# Nanobody substitutions against a Deinococci nucleotidyltransferase domain-containing protein

The target is a nucleotidyltransferase domain-containing protein from Deinococci.

Target sequence: MSRARAREREALIREASAYAERLRRELPGAQVFLYGSVARGDWNLHSDIDLLVVGDLPAEPLARSALLYRFVQGHEEPKGLTHDEFGKLKHQGKLWYLAGALEL

Starting nanobody, numbered sequentially: EVQLQASGGGFVQPGGSLRLSCAASGSTGSFDAAGWFRQAPGKEREFVSAISLGSDIVSYYADSVKGRFTISRDNSKNTVYLQMNSLRAEDTATYYCAPGIEDSGGNFQFYWGQGTQVTVSS

The predicted pose of the binder on its target:
Amino acid sequence: MSRARAREREALIREASAYAERLRRELPGAQVFLYGSVARGDWNLHSDIDLLVVGDLPAEPLARSALLYRFVQGHEEPKGLTHDEFGKLKHQGKLWYLAGALEL
Amino acid sequence: EVQLQASGGGFVQPGGSLRLSCAASGSTGSFDAAGWFRQAPGKEREFVSAISLGSDIVSYYADSVKGRFTISRDNSKNTVYLQMNSLRAEDTATYYCAPGIEDSGGNFQFYWGQGTQVTVSS
């Protein structure tokens, strides 16, 4: 990875971390994972910053997404799971896309 | 694939009103929700509002627009509206309509289209 590309990745990680900071002011126990192309290192100009938020989130999908998107200020694309949903999916082996994710 | 087109932008004085429209410009695809986002020059994109498109009407607003903006829908026209009242200079931005499809994980995936410019200036 070139020095310029490494700086770009660092900037994207800072954007992701800033999202996590904003969200935790309202949801202080939430875990936030950066996954996808930025975490893997294969992003492009059209890539989103993929984030998984695990926390005390609404069960209703539109309410959940509206809450998560309140903290978006850039290229963040947040998805959310409750703690129970996260545990269930982890037990089922369905969180394979978090391999190599960065907990923020 | 259906594209949503945002329209209705323009120039308006502080305190004025505009109504933005978001209409399908393609085939008969259906979406589970619609959202409005905005981005001012040199600033990051921010959430404005979202509405469900199913049988129950549920709507959400960013704190910065609550009480001034109203999201609504007309299913007979396959159109979503954003009524913007009491406009302020800080509402100046490109406004984007983003249809949403509910995924199996209890989240919505929003899809971005072209925006419409709103300029609030005296």

All structures and outcomes here come from computational prediction, and none is measured in an experiment.

## Step 1: N to Q at position 107, F to E at position 110

In the binder's CDR3 loop, N107 lies against target K79 and G80, hydrogen bonding to the G80 backbone, while F110 rests on target Y69. Predicted affinity is much lower with these substitutions, so the starting design remains the template. The variant has no reliable placement, and the two effects cannot be separated.

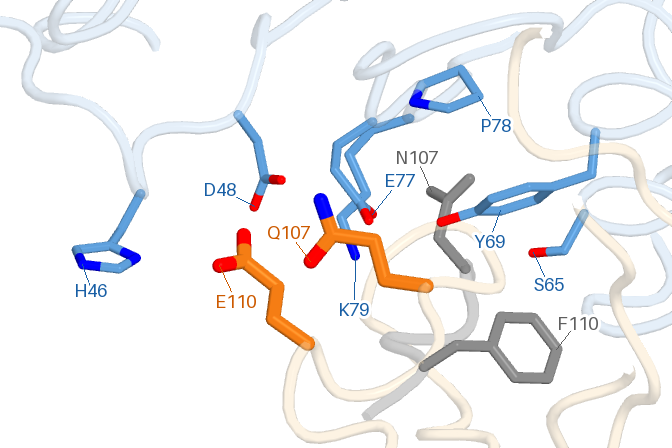
N to Q at position 107 and F to E at position 110, overlaid on the earlier pose, with old side chains gray, new ones orange and target residues, including Y69 and K79, blue. Dashes in these pictures mark polar contacts in a single prediction; the text goes by what most predictions agree on, which may be fewer bonds.

## Step 2: D to P at position 103, F to L at position 110

Binder D103, also in CDR3, forms a salt bridge with target K79, and F110 contacts target Y69. The pair gives much lower predicted affinity. No dependable complex emerges. Proline removes a charge and restricts the backbone, while leucine changes the packing shape; either could be responsible.

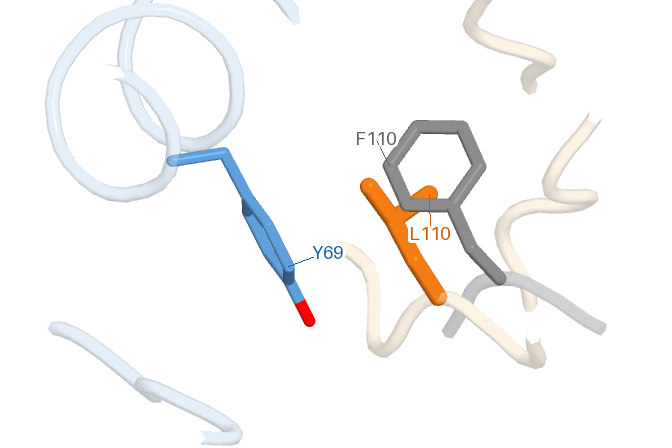
F to L at position 110 beside target Y69.

## Step 3: F to Y at position 110

This substitution adds a hydroxyl to the binder ring that meets target Y69. Predicted affinity falls far below the template's. The new contacts are uncertain, but the site may accommodate a polar group poorly.

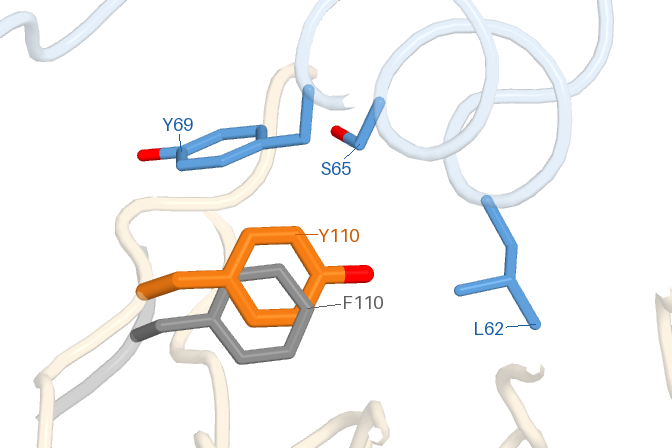
F to Y at position 110 with target L62, S65 and Y69.

## Step 4: D to Q at position 103

A neutral amide replaces the binder carboxylate paired with target K79. Predicted affinity is lower. Losing the charge attraction is a plausible cause, though the variant's position is too uncertain to confirm it.

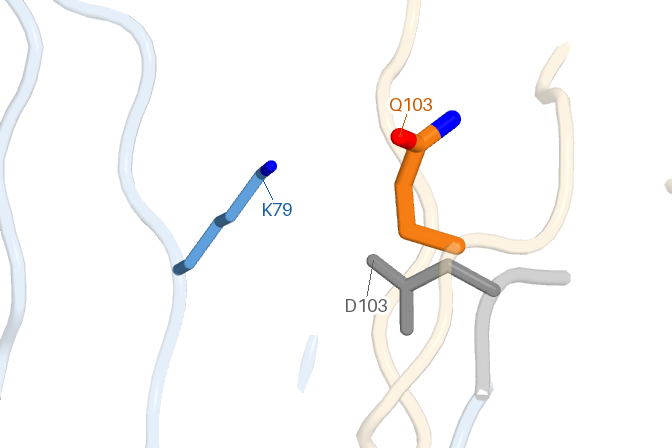
D to Q at position 103 near target K79.

## Step 5: G to F at position 106, N to D at position 107

Binder G106 grazes target P61 and R64, and N107 bonds to the target G80 backbone. Together the substitutions lower predicted affinity. Without a trustworthy structure, the added bulk and the new negative charge both remain possible causes.

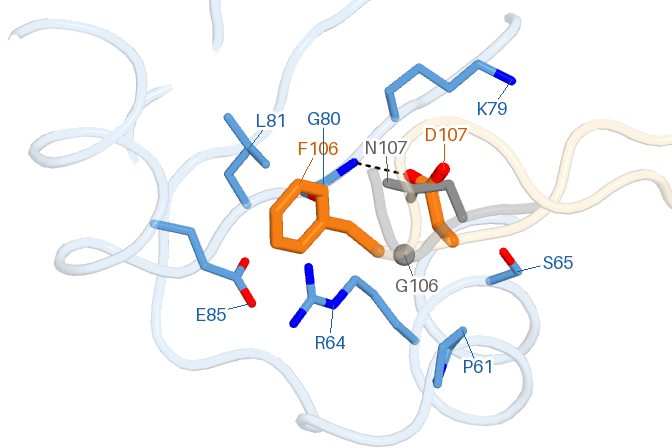
G to F at position 106 and N to D at position 107, with target P61, R64, K79 and G80.

## Step 6: I to P at position 51

Binder I51, in CDR2, makes only marginal contact with target L62. The variant has much lower predicted affinity and cannot be placed reliably. Since the original contact is so small, proline probably acts by distorting the nanobody's own backbone.

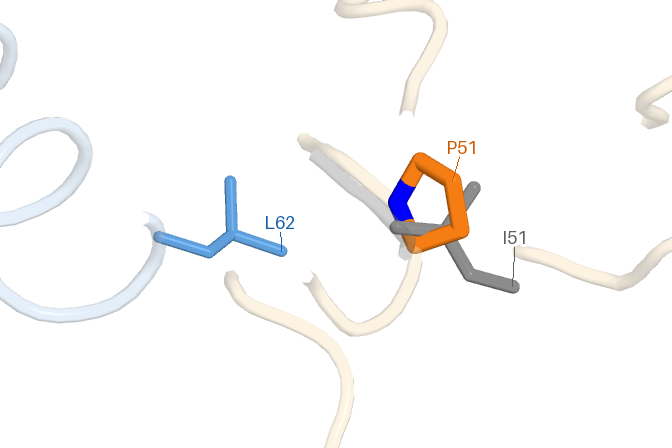
I to P at position 51, overlaid on the earlier pose near target L62.

## Step 7: F to I at position 108

In CDR3, binder F108 sits against target P61, L62 and S65, and its backbone hydrogen bonds to S65. Predicted affinity is higher, and this variant becomes the template. I108 keeps the same partners, so the contacts alone do not explain the gain. Its compact, branched shape may fit this helix better.

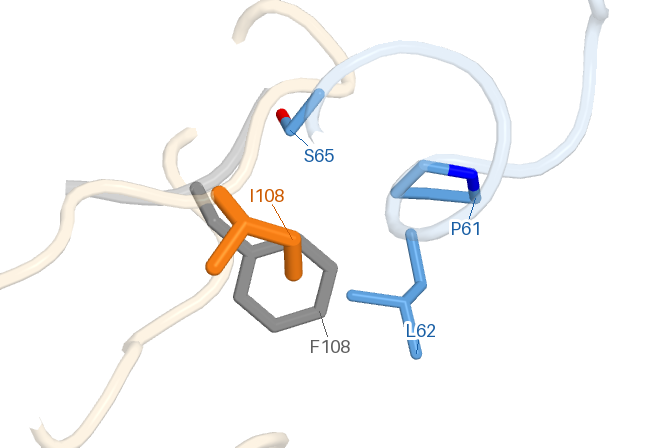
F to I at position 108 against target P61, L62 and S65.

## Step 8: Q to Y at position 109

The binder's next residue, Q109, hydrogen bonds to target E77 and K79. Tyrosine lowers predicted affinity. It leans on K79 but makes neither hydrogen bond, suggesting that ring packing is a poor exchange for polar contacts on this charged strand.

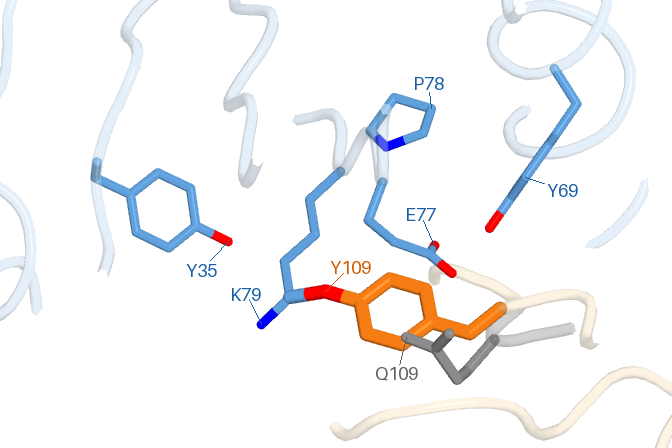
Q to Y at position 109 near target E77, P78 and K79.

## Step 9: F to E at position 110

Glutamate replaces the binder ring resting on target Y69, this time alone. Predicted affinity is much lower, and no credible arrangement results. The likely cost is trading a hydrophobic contact for a charge that prefers water.

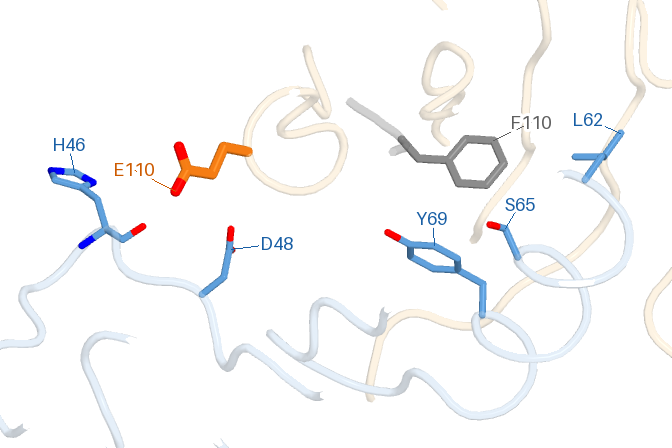
F to E at position 110, overlaid on the earlier pose near target H46, D48 and Y69.

## Step 10: I to V at position 51

Binder I51, at the fringe of target L62, is shortened by one carbon. Predicted affinity is essentially unchanged, and the template keeps isoleucine. Valine makes the same faint contact and, unlike proline, probably preserves the local backbone.

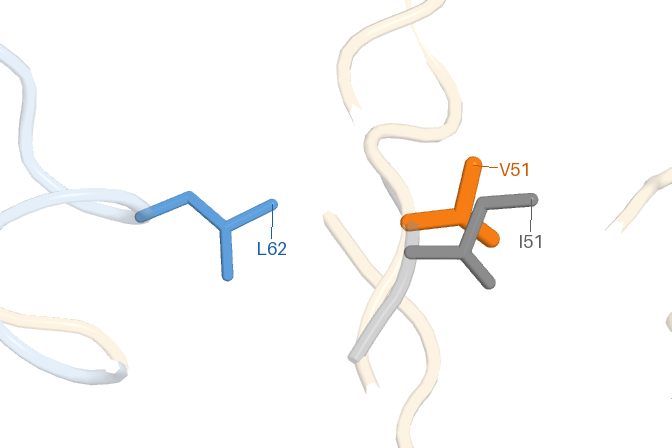
I to V at position 51 beside target L62.

## Step 11: V to L at position 58, Q to R at position 109

Binder V58, in CDR2, just reaches target L62, while Q109 hydrogen bonds to target E77 and K79. Predicted affinity is higher, and both substitutions enter the template.

L58 now contacts target E60, and R109 forms salt bridges with target D48 and E77. Binder D103 loses its bridge to target K79, and I108 its packing against target S65. Matching the acidic patch with a positive charge plausibly helps, but neither substitution is tested alone.

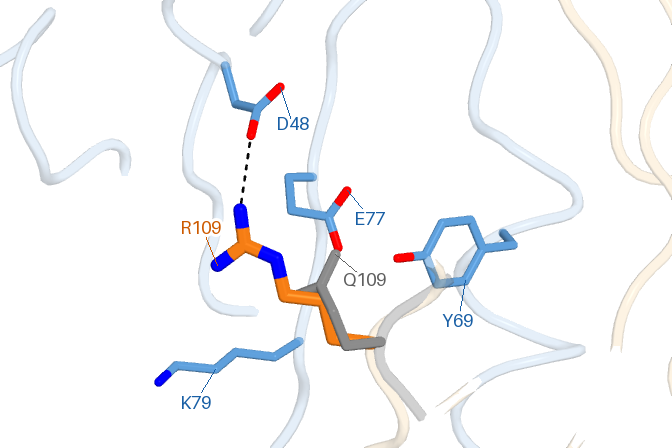
Q to R at position 109 with target D48, E77 and K79.

## Step 12: G to R at position 106

Binder G106, which skims target P61 and R64, gains a long, positive side chain. The result is higher predicted affinity, and R106 joins the template. It lies against target E85 and L89, and this added surface may explain the gain. Elsewhere, binder D103 regains its bridge to target K79, while binder E102 leaves target P61.

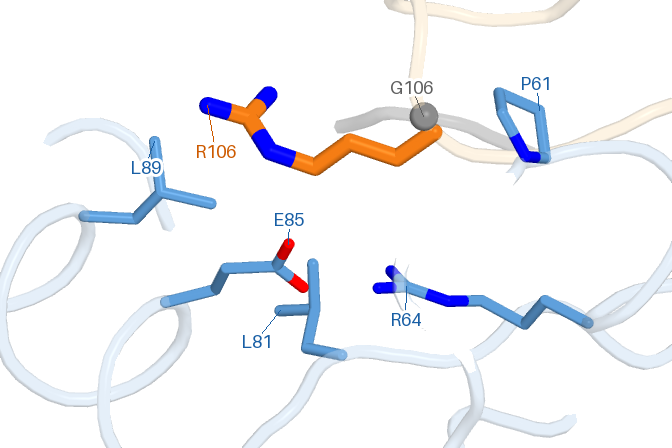
G to R at position 106 with target P61, R64, E85 and L89.

## Step 13: N to D at position 107

Binder N107 touches target K79 and bonds to the target G80 backbone. With the similarly shaped aspartate, predicted affinity is much lower. A hydrogen bond to G80 survives, but the K79 packing disappears, and new contacts from binder A33, E102 and R106 do not compensate. A charge may be costly to bury against this strand.

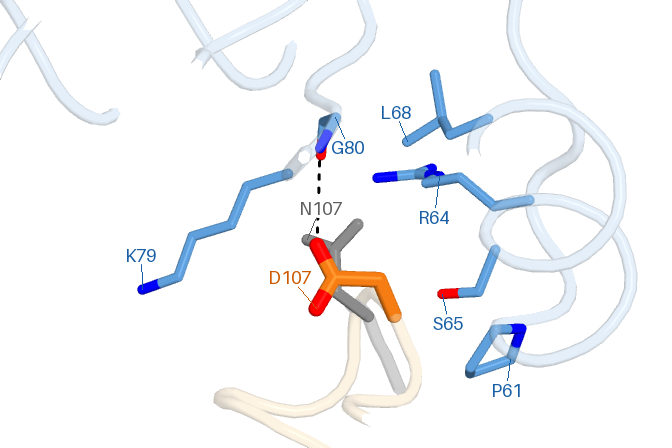
N to D at position 107 near target R64, K79 and G80.

## Step 14: G to W at position 105

In CDR3, binder G105 only brushes target P61. Predicted affinity comes out lower with tryptophan. The ring reaches target K79 and Y97, but binder R106 loses target L89, so the bulk may shift the loop unfavorably.

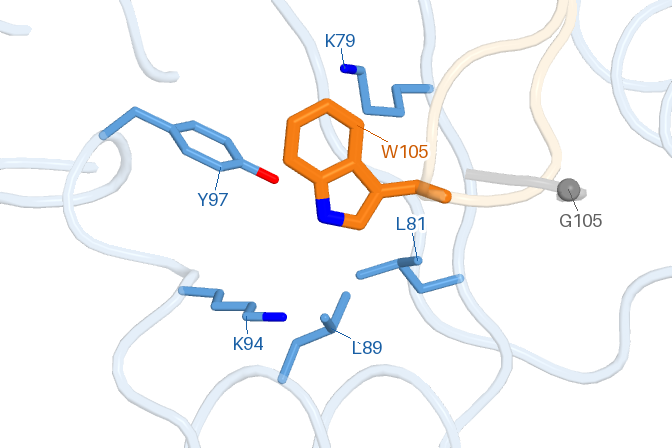
G to W at position 105, with the old binder overlaid on the new pose, near target K79, L89 and Y97.

## Step 15: G to E at position 105

The same binder glycine near target P61 now takes an acidic side chain. Predicted affinity holds about level, and the template retains glycine.

E105 forms a salt bridge with target K79, contacts L89 and Y97, and hydrogen bonds to Y97 and, through its backbone, R64. Binder R106 gains a bridge to target E85 but loses L89, and binder D103 loses its bridge to K79. The gains and losses appear to cancel.

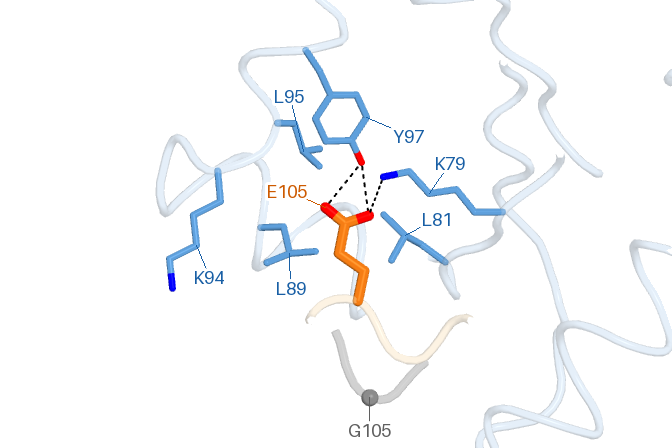
G to E at position 105, with the old binder overlaid on the new pose, near target K79, L89 and Y97.

## Step 16: I to L at position 108

Binder I108, which contacts target P61, L62 and S65 in this template, is exchanged for its isomer. Predicted affinity is lower. Leucine keeps those partners and the backbone hydrogen bond, although binder R106 loses target L89. Branching next to the backbone, absent from both leucine and phenylalanine, may help position the loop.

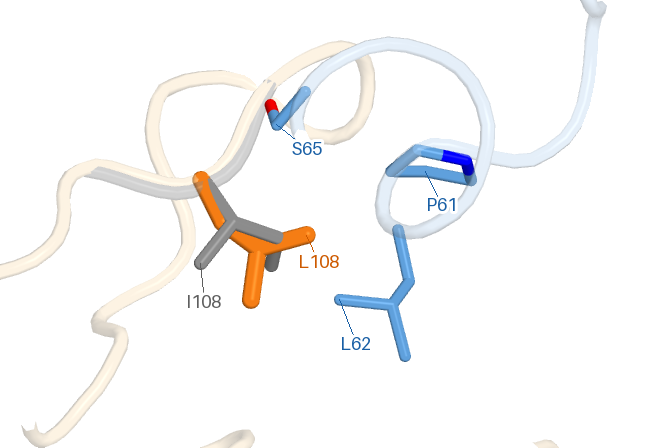
I to L at position 108 against target P61, L62 and S65.

## Step 17: R to K at position 109

Binder R109 bridges target D48 and E77. Lysine leaves predicted affinity about the same, and arginine stays. K109 rests against E77 without either salt bridge, and binder F110 loses a backbone hydrogen bond to target Y69. The contacts do not explain this tolerance; a positive charge near the acidic patch may suffice.

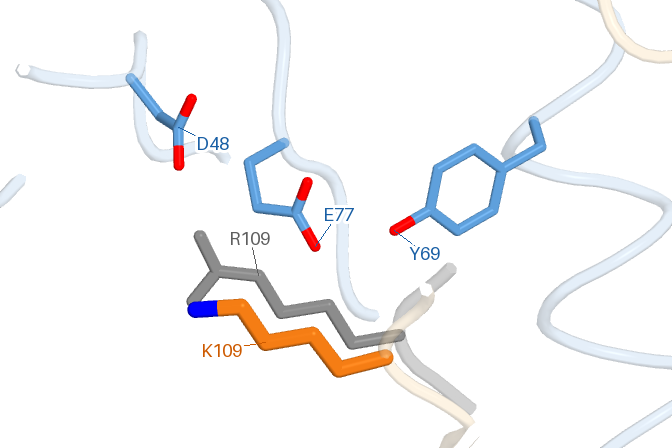
R to K at position 109 with target D48, Y69 and E77.

## Step 18: A to M at position 50

Binder A50, in CDR2, lightly touches target L62. The longer side chain gives lower predicted affinity. M50 reaches target L62, S65, A66 and Y69, but binder F47 loses target A66, binder Y60 loses its hydrogen bond to target E60, and the D103 bridge to target K79 breaks. Methionine seems to make its contacts at the expense of existing ones.

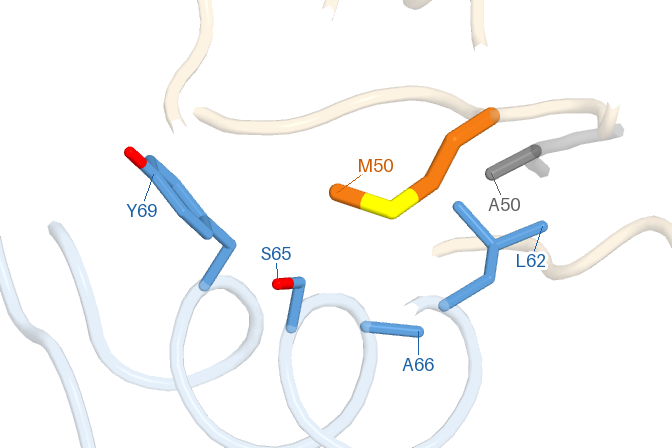
A to M at position 50 facing target L62, S65, A66 and Y69.

## Step 19: G to P at position 105, F to M at position 110

Binder G105 grazes target P61, while F110 meets target Y69 through packing and a backbone hydrogen bond. Predicted affinity shows little change, so neither substitution is kept.

M110 preserves both interactions, and P105 has no consistent partner. Binder R106 leaves target L89 for the A59 backbone, near the like-charged R64, and binder D103 loses its salt bridge. Flexible, nonpolar methionine may stand in for the ring, although proline could mask its individual effect.

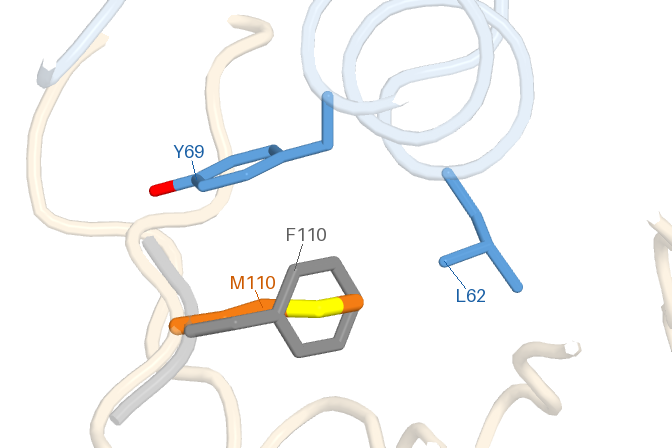
F to M at position 110 with target L62 and Y69.

## The final template

The best design comes from step 12 and carries V to L at position 58, G to R at position 106, F to I at position 108 and Q to R at position 109. Its predicted affinity is much higher than the starting nanobody's, and its interface is modelled with moderate confidence.

Final sequence: EVQLQASGGGFVQPGGSLRLSCAASGSTGSFDAAGWFRQAPGKEREFVSAISLGSDILSYYADSVKGRFTISRDNSKNTVYLQMNSLRAEDTATYYCAPGIEDSGRNIRFYWGQGTQVTVSS

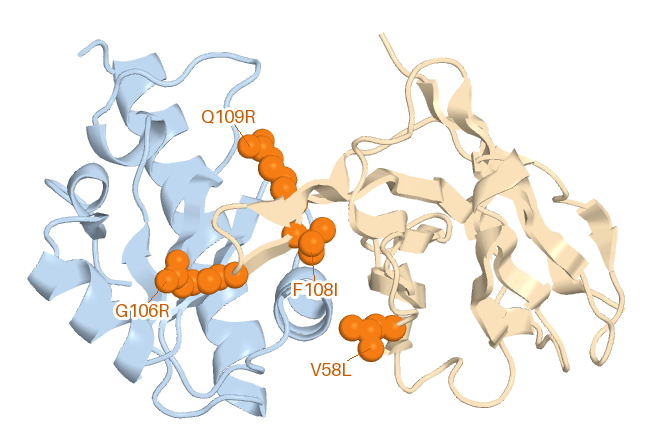
The whole final complex, with the target pale blue, the binder pale orange and side chains that differ from the start as orange spheres.

## What the predictions favor

Along the target helix from P61 to R70, the predictions favor closely fitted hydrophobic side chains: isoleucine at binder position 108 and phenylalanine at 110, with methionine tolerated there alongside P105. The binder's framework aromatics F37, F47 and Y60 also cover this helix, and L58 meets the adjacent target E60, though none is tested individually.

On the target's polar surface, they favor neutral asparagine at binder position 107 against the G80 backbone, a positive residue at 109 near D48 and E77, and arginine at 106 reaching E85 and L89. Aspartate is preferred to glutamine at binder position 103, although its salt bridge comes and goes.

The substitutions to avoid, judging by predicted affinity, are glutamate or tyrosine at 110, aspartate at 107 and proline at 51. Smaller losses come with leucine at 108, tyrosine at 109, methionine at 50 and tryptophan at 105. The last two suggest that extra contact with this target is of little use when it displaces interactions already in place.